# Mutational analysis of a minibinder against a Natronomonas DUF3006 family protein

Target, a DUF3006 family protein from Natronomonas (possibly a single domain): MTLLSGSAVAADAGDTAVVDQVGEEYALIFVEEGGQQEGRLVETTELPEEGRHANAVLREVDGEWTYDEAETERRYEAAQSRFDELSEDL

Starting minibinder, 63 residues: DIKAYIRAVAKFALEKSLEDYKFFKNALDDFYEKFKDEDDDALEEKLQIFLDKFIKYLEKESQ

Here is the predicted structure of the unmutated complex.
């Protein structure tokens, strides 16, 4: 069985980054490496068009950043859930 | 002064991590949207409670 979901996740796990700010020429992203985060400036055109916004989650595949829509949505929902808990009794 | 308290919590969040700082900034925007219909006095009271809770959240993540 060649394309089972578990195999795809393990085989393609490269660095993950989160977009912080997107400028006209450069974007600031934070690469998550071994439980730490490293800020990097990259040319905006190096980012996939779908990931040219704050909080976009990017995955490194073969030296290129690709937009991870599912993880972006998952992290957004987790953050919203946390916010809801902090603001529930207000 | 509530603005000073906001700045202090932001500084504390940043000292924990860039992720906590970004979460705080986004959460503050969400707070103002959620309570946009409150009068100024009620808004400030809720904000103070929210900031107190946020500090406790940050403290639990530290260790």

The site centred on the target's C-terminal helix and tail, where A79, F83, L86 and L90 offered a hydrophobic surface among the polar Q80, R82 and S87. Binder helices 2 and 3 lay against this stretch, and the beginning of helix 2 reached target strand residues D20 and F30. All structures were computational models, and all effects on binding were predicted from them rather than measured.

## Trial 1. E19H

Binder E19, in helix 2, only grazed target Q37. The E19H variant showed essentially unchanged predicted binding and was not retained. H19 formed a backbone hydrogen bond with target Q37, which apparently added little.

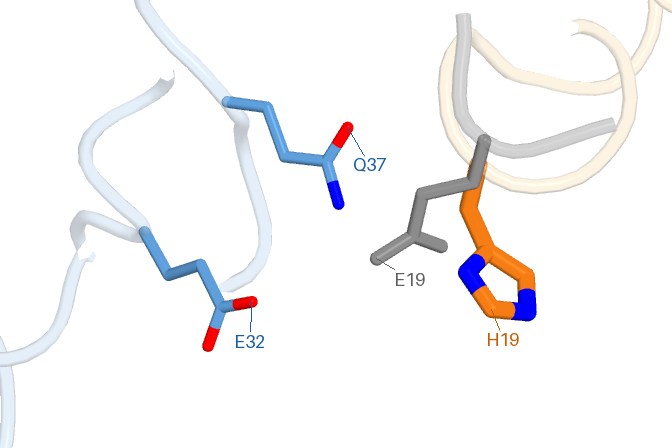
E19H near target E32 and Q37, with the old side chain in gray, the new one in orange and target residues in blue. Here and below, any dashes link polar atoms that lie close in one sampled model; the description keeps to bonds found in a majority of the models.

## Trial 2. K34E

Binder K34, in helix 2, lay against target F83 and hydrogen-bonded to both the side chain and backbone of target S87. Predicted affinity for the K34E variant went down. The glutamate hardly reached either residue, although binder K53 gained a hydrogen bond to the backbone of target E88. The loss probably arose because glutamate is shorter than lysine and cannot replace it as a hydrogen-bond donor.

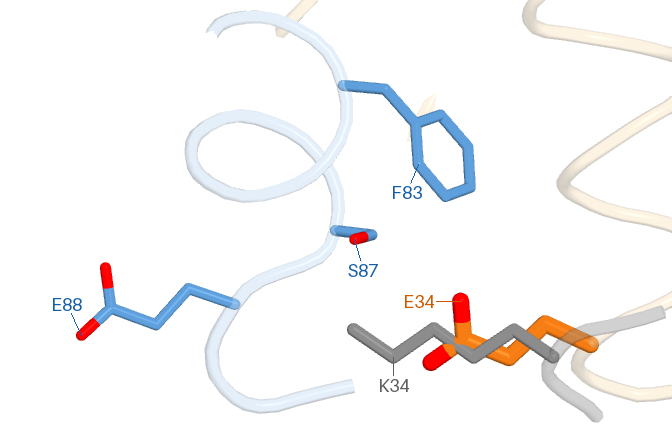
K34E with target F83, S87 and E88.

## Trial 3. N26K and I49Q

Binder N26, in helix 2, brushed target N55, while binder I49, in helix 3, rested on target L90. For this binder, N26K with I49Q was predicted to hinder binding. K26 met target Y76 and A79 and hydrogen-bonded to Q80, and Q49 still touched target L90. A polar amide beside that leucine may have outweighed the new contacts, but neither mutation was tested alone.

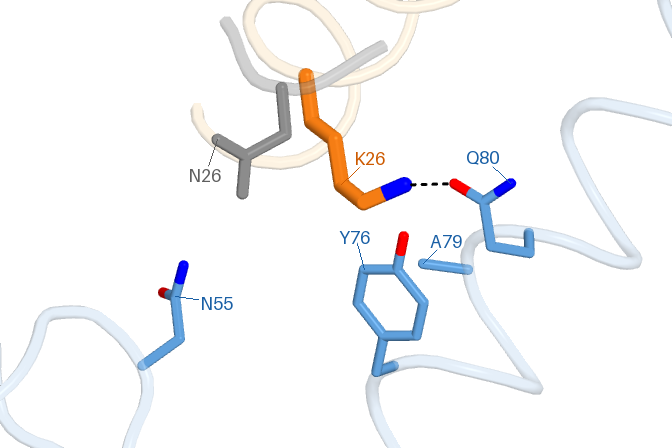
N26K with target N55, Y76, A79 and Q80.

## Trial 4. I49V

This mutation trimmed binder I49, the helix 3 neighbour of target L90, by one carbon. Carrying I49V, the binder was expected to bind much like the current lead, which was kept. Valine preserved the contact, suggesting that a smaller branched hydrophobic residue sufficed.

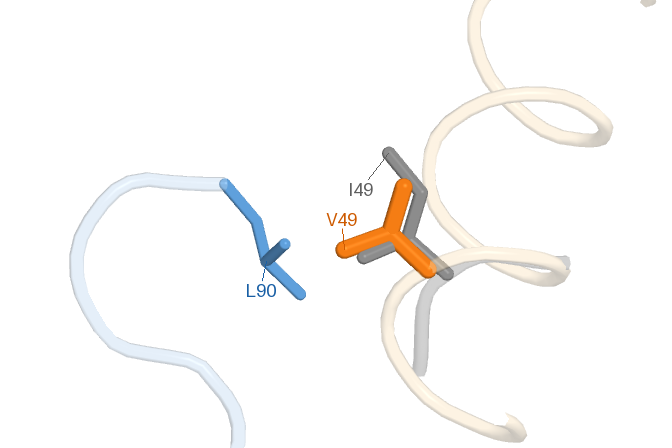
I49V beside target L90.

## Trial 5. N26T and F54W

Binder N26 lay at the edge of target N55, and binder F54, in helix 3, pressed against target L86. Modelled engagement of the target waned with N26T and F54W. No reliable bound arrangement emerged. The larger indole may have crowded the target helix, but its effect could not be separated from that of threonine.

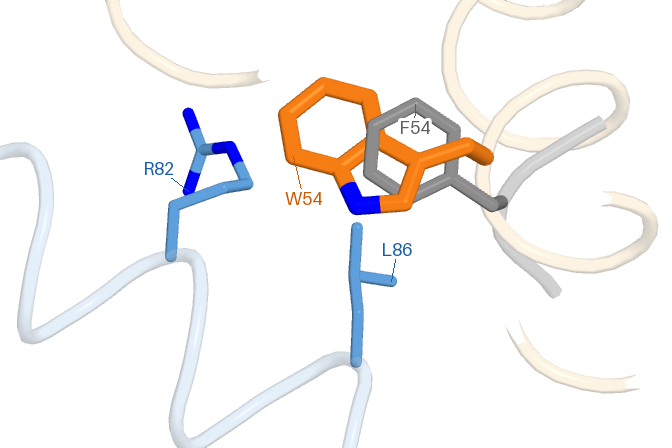
F54W with target R82 and L86.

## Trial 6. K46L

Binder K46, in helix 3, hydrogen-bonded to the backbone of target L90. All told, the K46L variant was predicted to bind more weakly. Its placement on the target was uncertain, but leucine's side chain cannot donate a hydrogen bond, which plausibly loosened the hold on the tail.

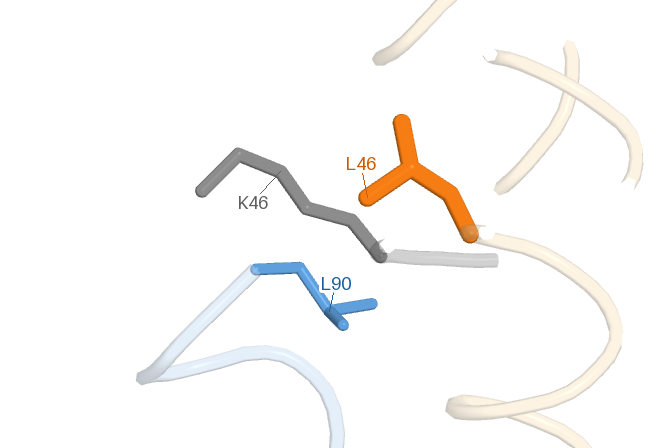
K46L beside target L90.

## Trial 7. F50E

Binder F50, in helix 3, nestled among target F83, L86, S87 and L90. The F50E variant showed greatly reduced predicted binding and could not be positioned with confidence. Replacing the ring with a carboxylate probably removed central packing and placed a charge where water could not readily solvate it.

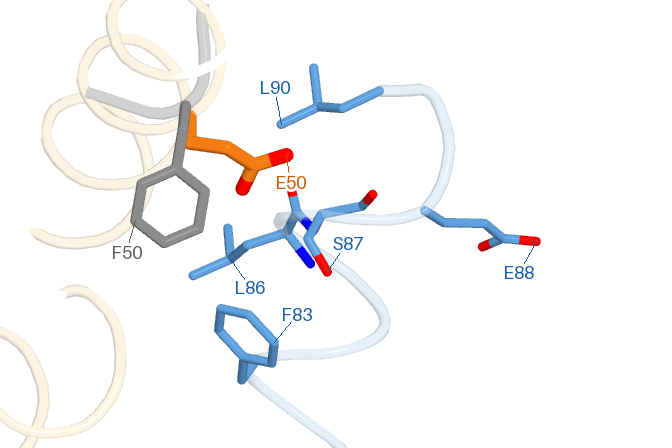
F50E, overlaid on the earlier design's pose, with target F83, L86, S87, E88 and L90.

## Trial 8. I49W

Tryptophan replaced binder I49 at its contact with target L90. Predicted affinity for the I49W variant fell sharply, and the model gave no dependable contacts. Since valine had been tolerated, the likely problem was excess bulk beside the target's tail.

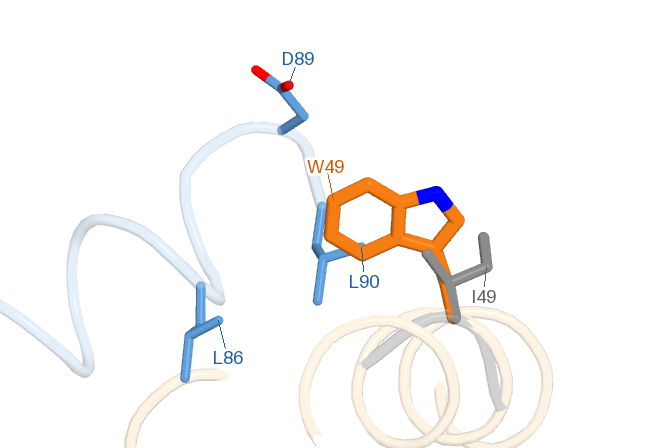
I49W, overlaid on the earlier design's pose, with target L86, D89 and L90.

## Trial 9. K46M and F54Y

In binder helix 3, K46 bonded to the backbone of target L90, and F54 contacted target L86. For this binder, K46M with F54Y severely hindered computed binding, leaving the complex poorly defined. Methionine removed a donor, as leucine had, and tyrosine added a hydroxyl at a hydrophobic contact. Either or both could have been responsible.

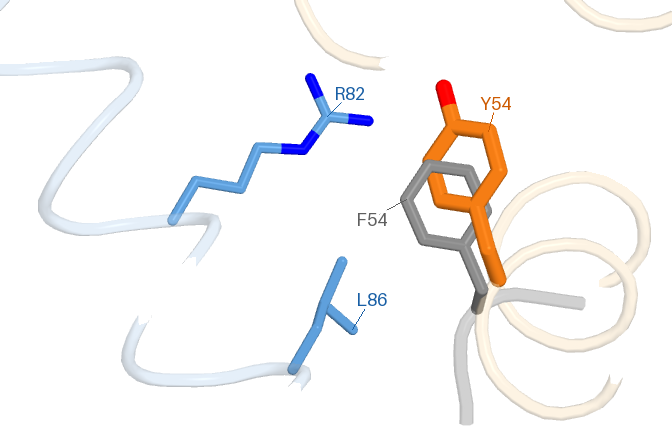
F54Y with target R82 and L86.

## Trial 10. K22S and K53R

Binder K22, in helix 2, lay against target D20. Binder K53, in helix 3, touched target L86 and hydrogen-bonded to its backbone. Carrying K22S and K53R, the binder was predicted to bind better than the starting design and replaced it as the current lead.

S22 contacted target V18 and R75, while R53 kept the lysine's interactions and added a salt bridge to target D89. The binder also shifted. Its L14 met target F30 and Q37 and its L18 met target T16, whereas its F23 left target L86 and its F50 left target S87 and L90. The smaller serine may have allowed a closer approach to the strands while arginine secured the tail, but their contributions were not isolated.

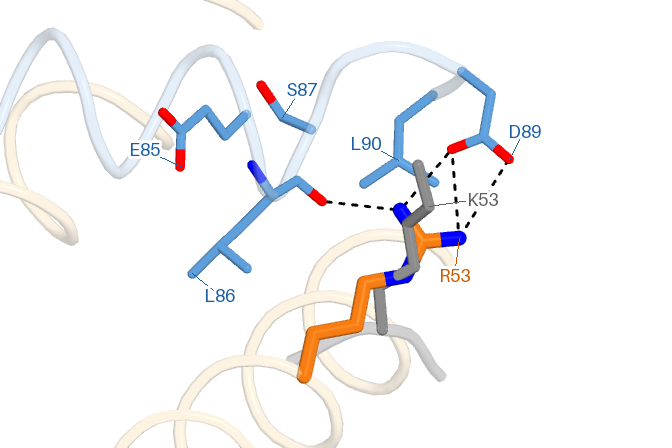
K53R with target E85, L86, S87, D89 and L90.

## Trial 11. R53E

Binder R53 now held target L86 through packing and a backbone hydrogen bond, and paired with target D89. Predicted engagement by the R53E variant waned markedly. E53 made no persistent target contact, binder F50 lost target L86, and binder K34 lost its bond to the backbone of target S87. Repulsion from the acidic tail probably disturbed this whole region.

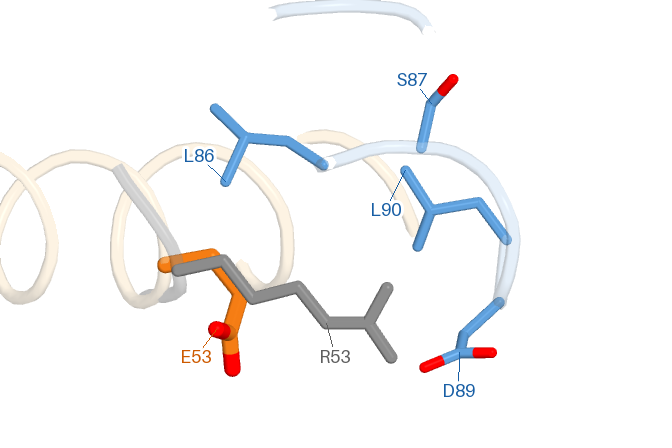
R53E with target L86, S87, D89 and L90.

## Trial 12. F35H

Binder F35, in helix 2, leaned on target L90. All told, the F35H variant was expected to bind far more weakly. Histidine still touched that leucine, as binder K46 now did, while binder D30 lost contact with target Q80. These modest changes did not explain so large a drop, although the more polar ring may have been a poor partner for leucine.

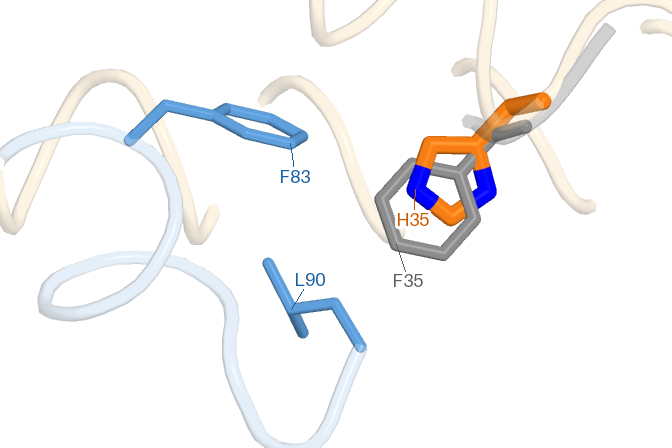
F35H with target F83 and L90.

## Trial 13. A27E

Binder A27, in helix 2, made only glancing contact with target A79 and F83. The A27E variant showed much poorer predicted binding, with no trustworthy bound geometry. Alanine probably occupied a tight, nonpolar space that could not accept a longer, charged side chain.

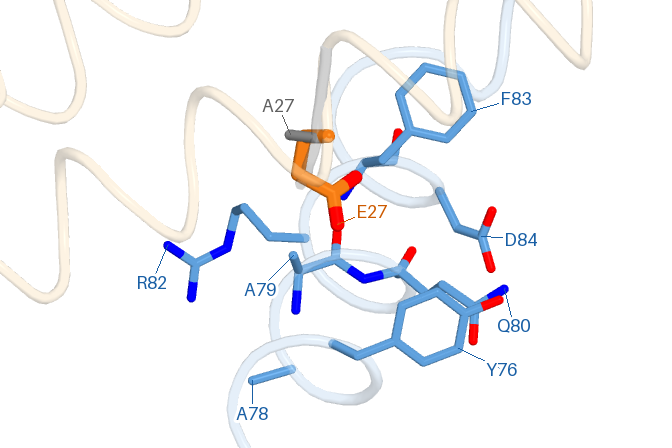
A27E, overlaid on the earlier design's pose, with target Y76, A78, A79, Q80, R82, F83 and D84.

## Trial 14. A27G and R53E

Binder A27 skimmed target A79 and F83, and binder R53 engaged target L86 and D89. Predicted affinity for the variant with A27G and R53E went down. G27 remained in light contact, and E53 touched target L86 without the hydrogen bond or salt bridge. Binder K34 traded its bond to the backbone of target S87 for packing, and binder L18 lost a backbone hydrogen bond to target E32. Charge reversal was again the likely liability. The decline was milder than with R53E alone, so glycine may have allowed some adjustment.

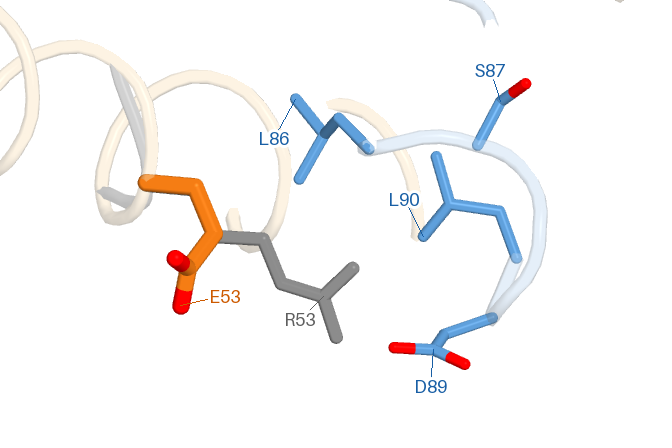
R53E in the double variant, with target L86, S87, D89 and L90.

## Trial 15. K16R

Binder K16, in helix 1, scarcely reached target Q37. For this binder, K16R was roughly binding-neutral in the predictions and was not kept. Arginine found no stable target partner, consistent with a peripheral position. A new hydrogen bond between binder S22 and target R75 brought no evident benefit.

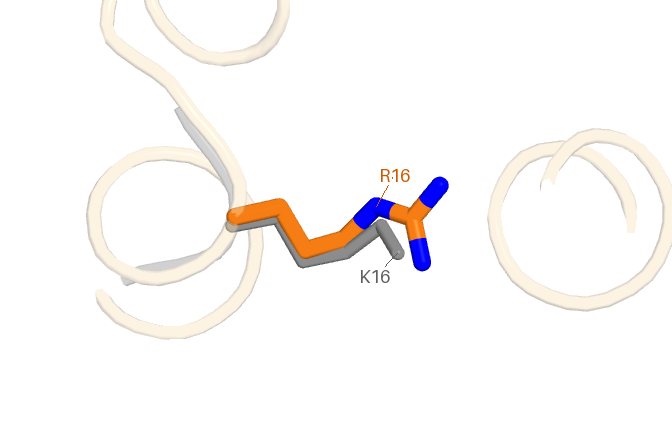
K16R, with no target residue close enough to be drawn.

## Trial 16. R53W

Tryptophan replaced binder R53, the link to target L86 and D89. Carrying R53W, the binder was predicted to bind worse than the current lead. The indole lay against target L86 and L90 but made neither of arginine's polar interactions. Binder F50 also lost target L86, and binder L18 lost its backbone bond to target E32. Hydrophobic contact apparently could not substitute for a positively charged donor here.

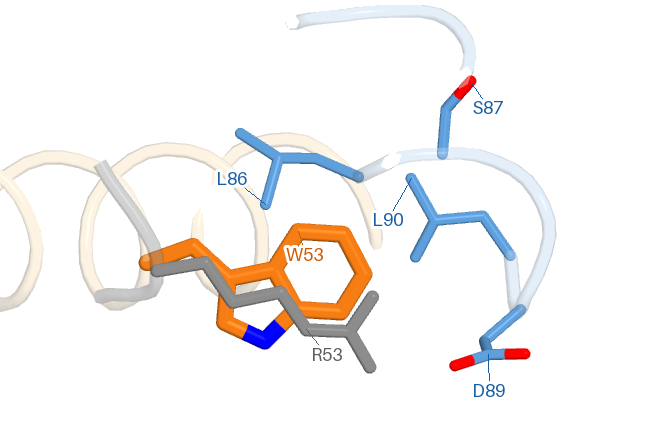
R53W with target L86, S87, D89 and L90.

## Trial 17. F23E

Binder F23, in helix 2, rested on target A78 and A79. Modelled engagement by the F23E variant intensified, making it the current lead. E23 lay against target A79 and R82 and formed a salt bridge with the arginine. This pairing probably outweighed both removal of the ring and loss of the bond from binder K34 to the backbone of target S87.

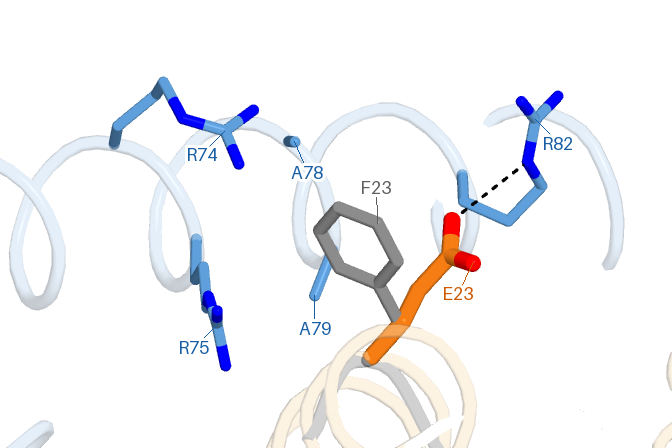
F23E with target R74, R75, A78, A79 and R82.

## Trial 18. D30M

Binder D30, in helix 2, contacted target Q80 and F83. All told, the D30M variant was predicted to bind more strongly and was carried forward. Methionine kept both contacts and extended to target Y76 and A79, while binder K25 exchanged its salt bridge with target D20 for packing. A flexible, uncharged side chain likely suited this largely nonpolar patch better than aspartate.

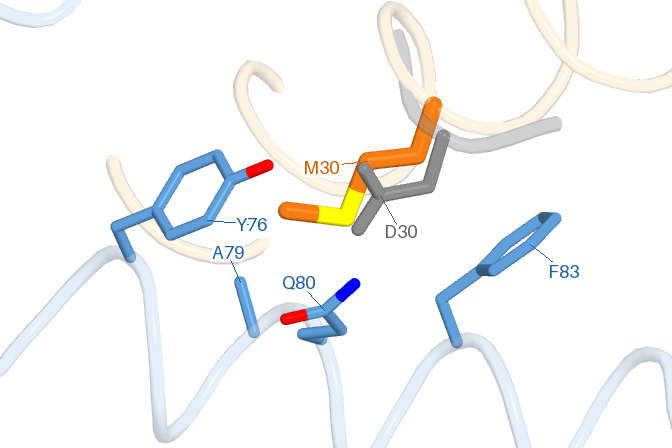
D30M with target Y76, A79, Q80 and F83.

## Final design and target preferences

The best design combined K22S, F23E, D30M and K53R. Its interface was modelled with confidence, and its predicted binding was far better than that of the starting design.

Final sequence: DIKAYIRAVAKFALEKSLEDYSEFKNALDMFYEKFKDEDDDALEEKLQIFLDRFIKYLEKESQ

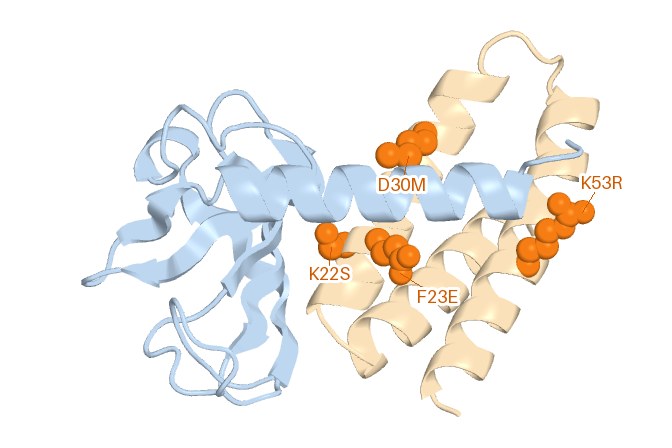
The final complex, with the target in pale blue, the binder in pale orange and side chains that differ from the start as orange spheres.

The predictions favored nonpolar cover along the target's helix and tail. Binder F31, F50 and F54 together covered target F83 and L86, binder M30 reached the patch around target Y76 and A79, and binder F35 and I49 met target L90. In the binder, phenylalanine was preferred at positions 35 and 50, methionine at 30, and compact isoleucine or valine at 49. Binder L14, L18, Y21 and S22 lay on the target's strands, although the serine was assessed only together with K53R and the others were not varied.

Around this core, the predictions favored charged residues with specific partners: binder E23 opposite target R82, binder R53 opposite target D89, and binder lysines at 34 and 46 near the end of the target's helix and its tail. They disfavored glutamate at binder positions 27, 34, 50 and 53, histidine at 35, leucine at 46, and tryptophan at 49 or 53. Larger rings at binder position 54 also fared poorly, though they were tried only alongside other mutations. Added negative charge improved predicted binding where it met a target arginine, and weakened it against the hydrophobic face or beside the acidic tail.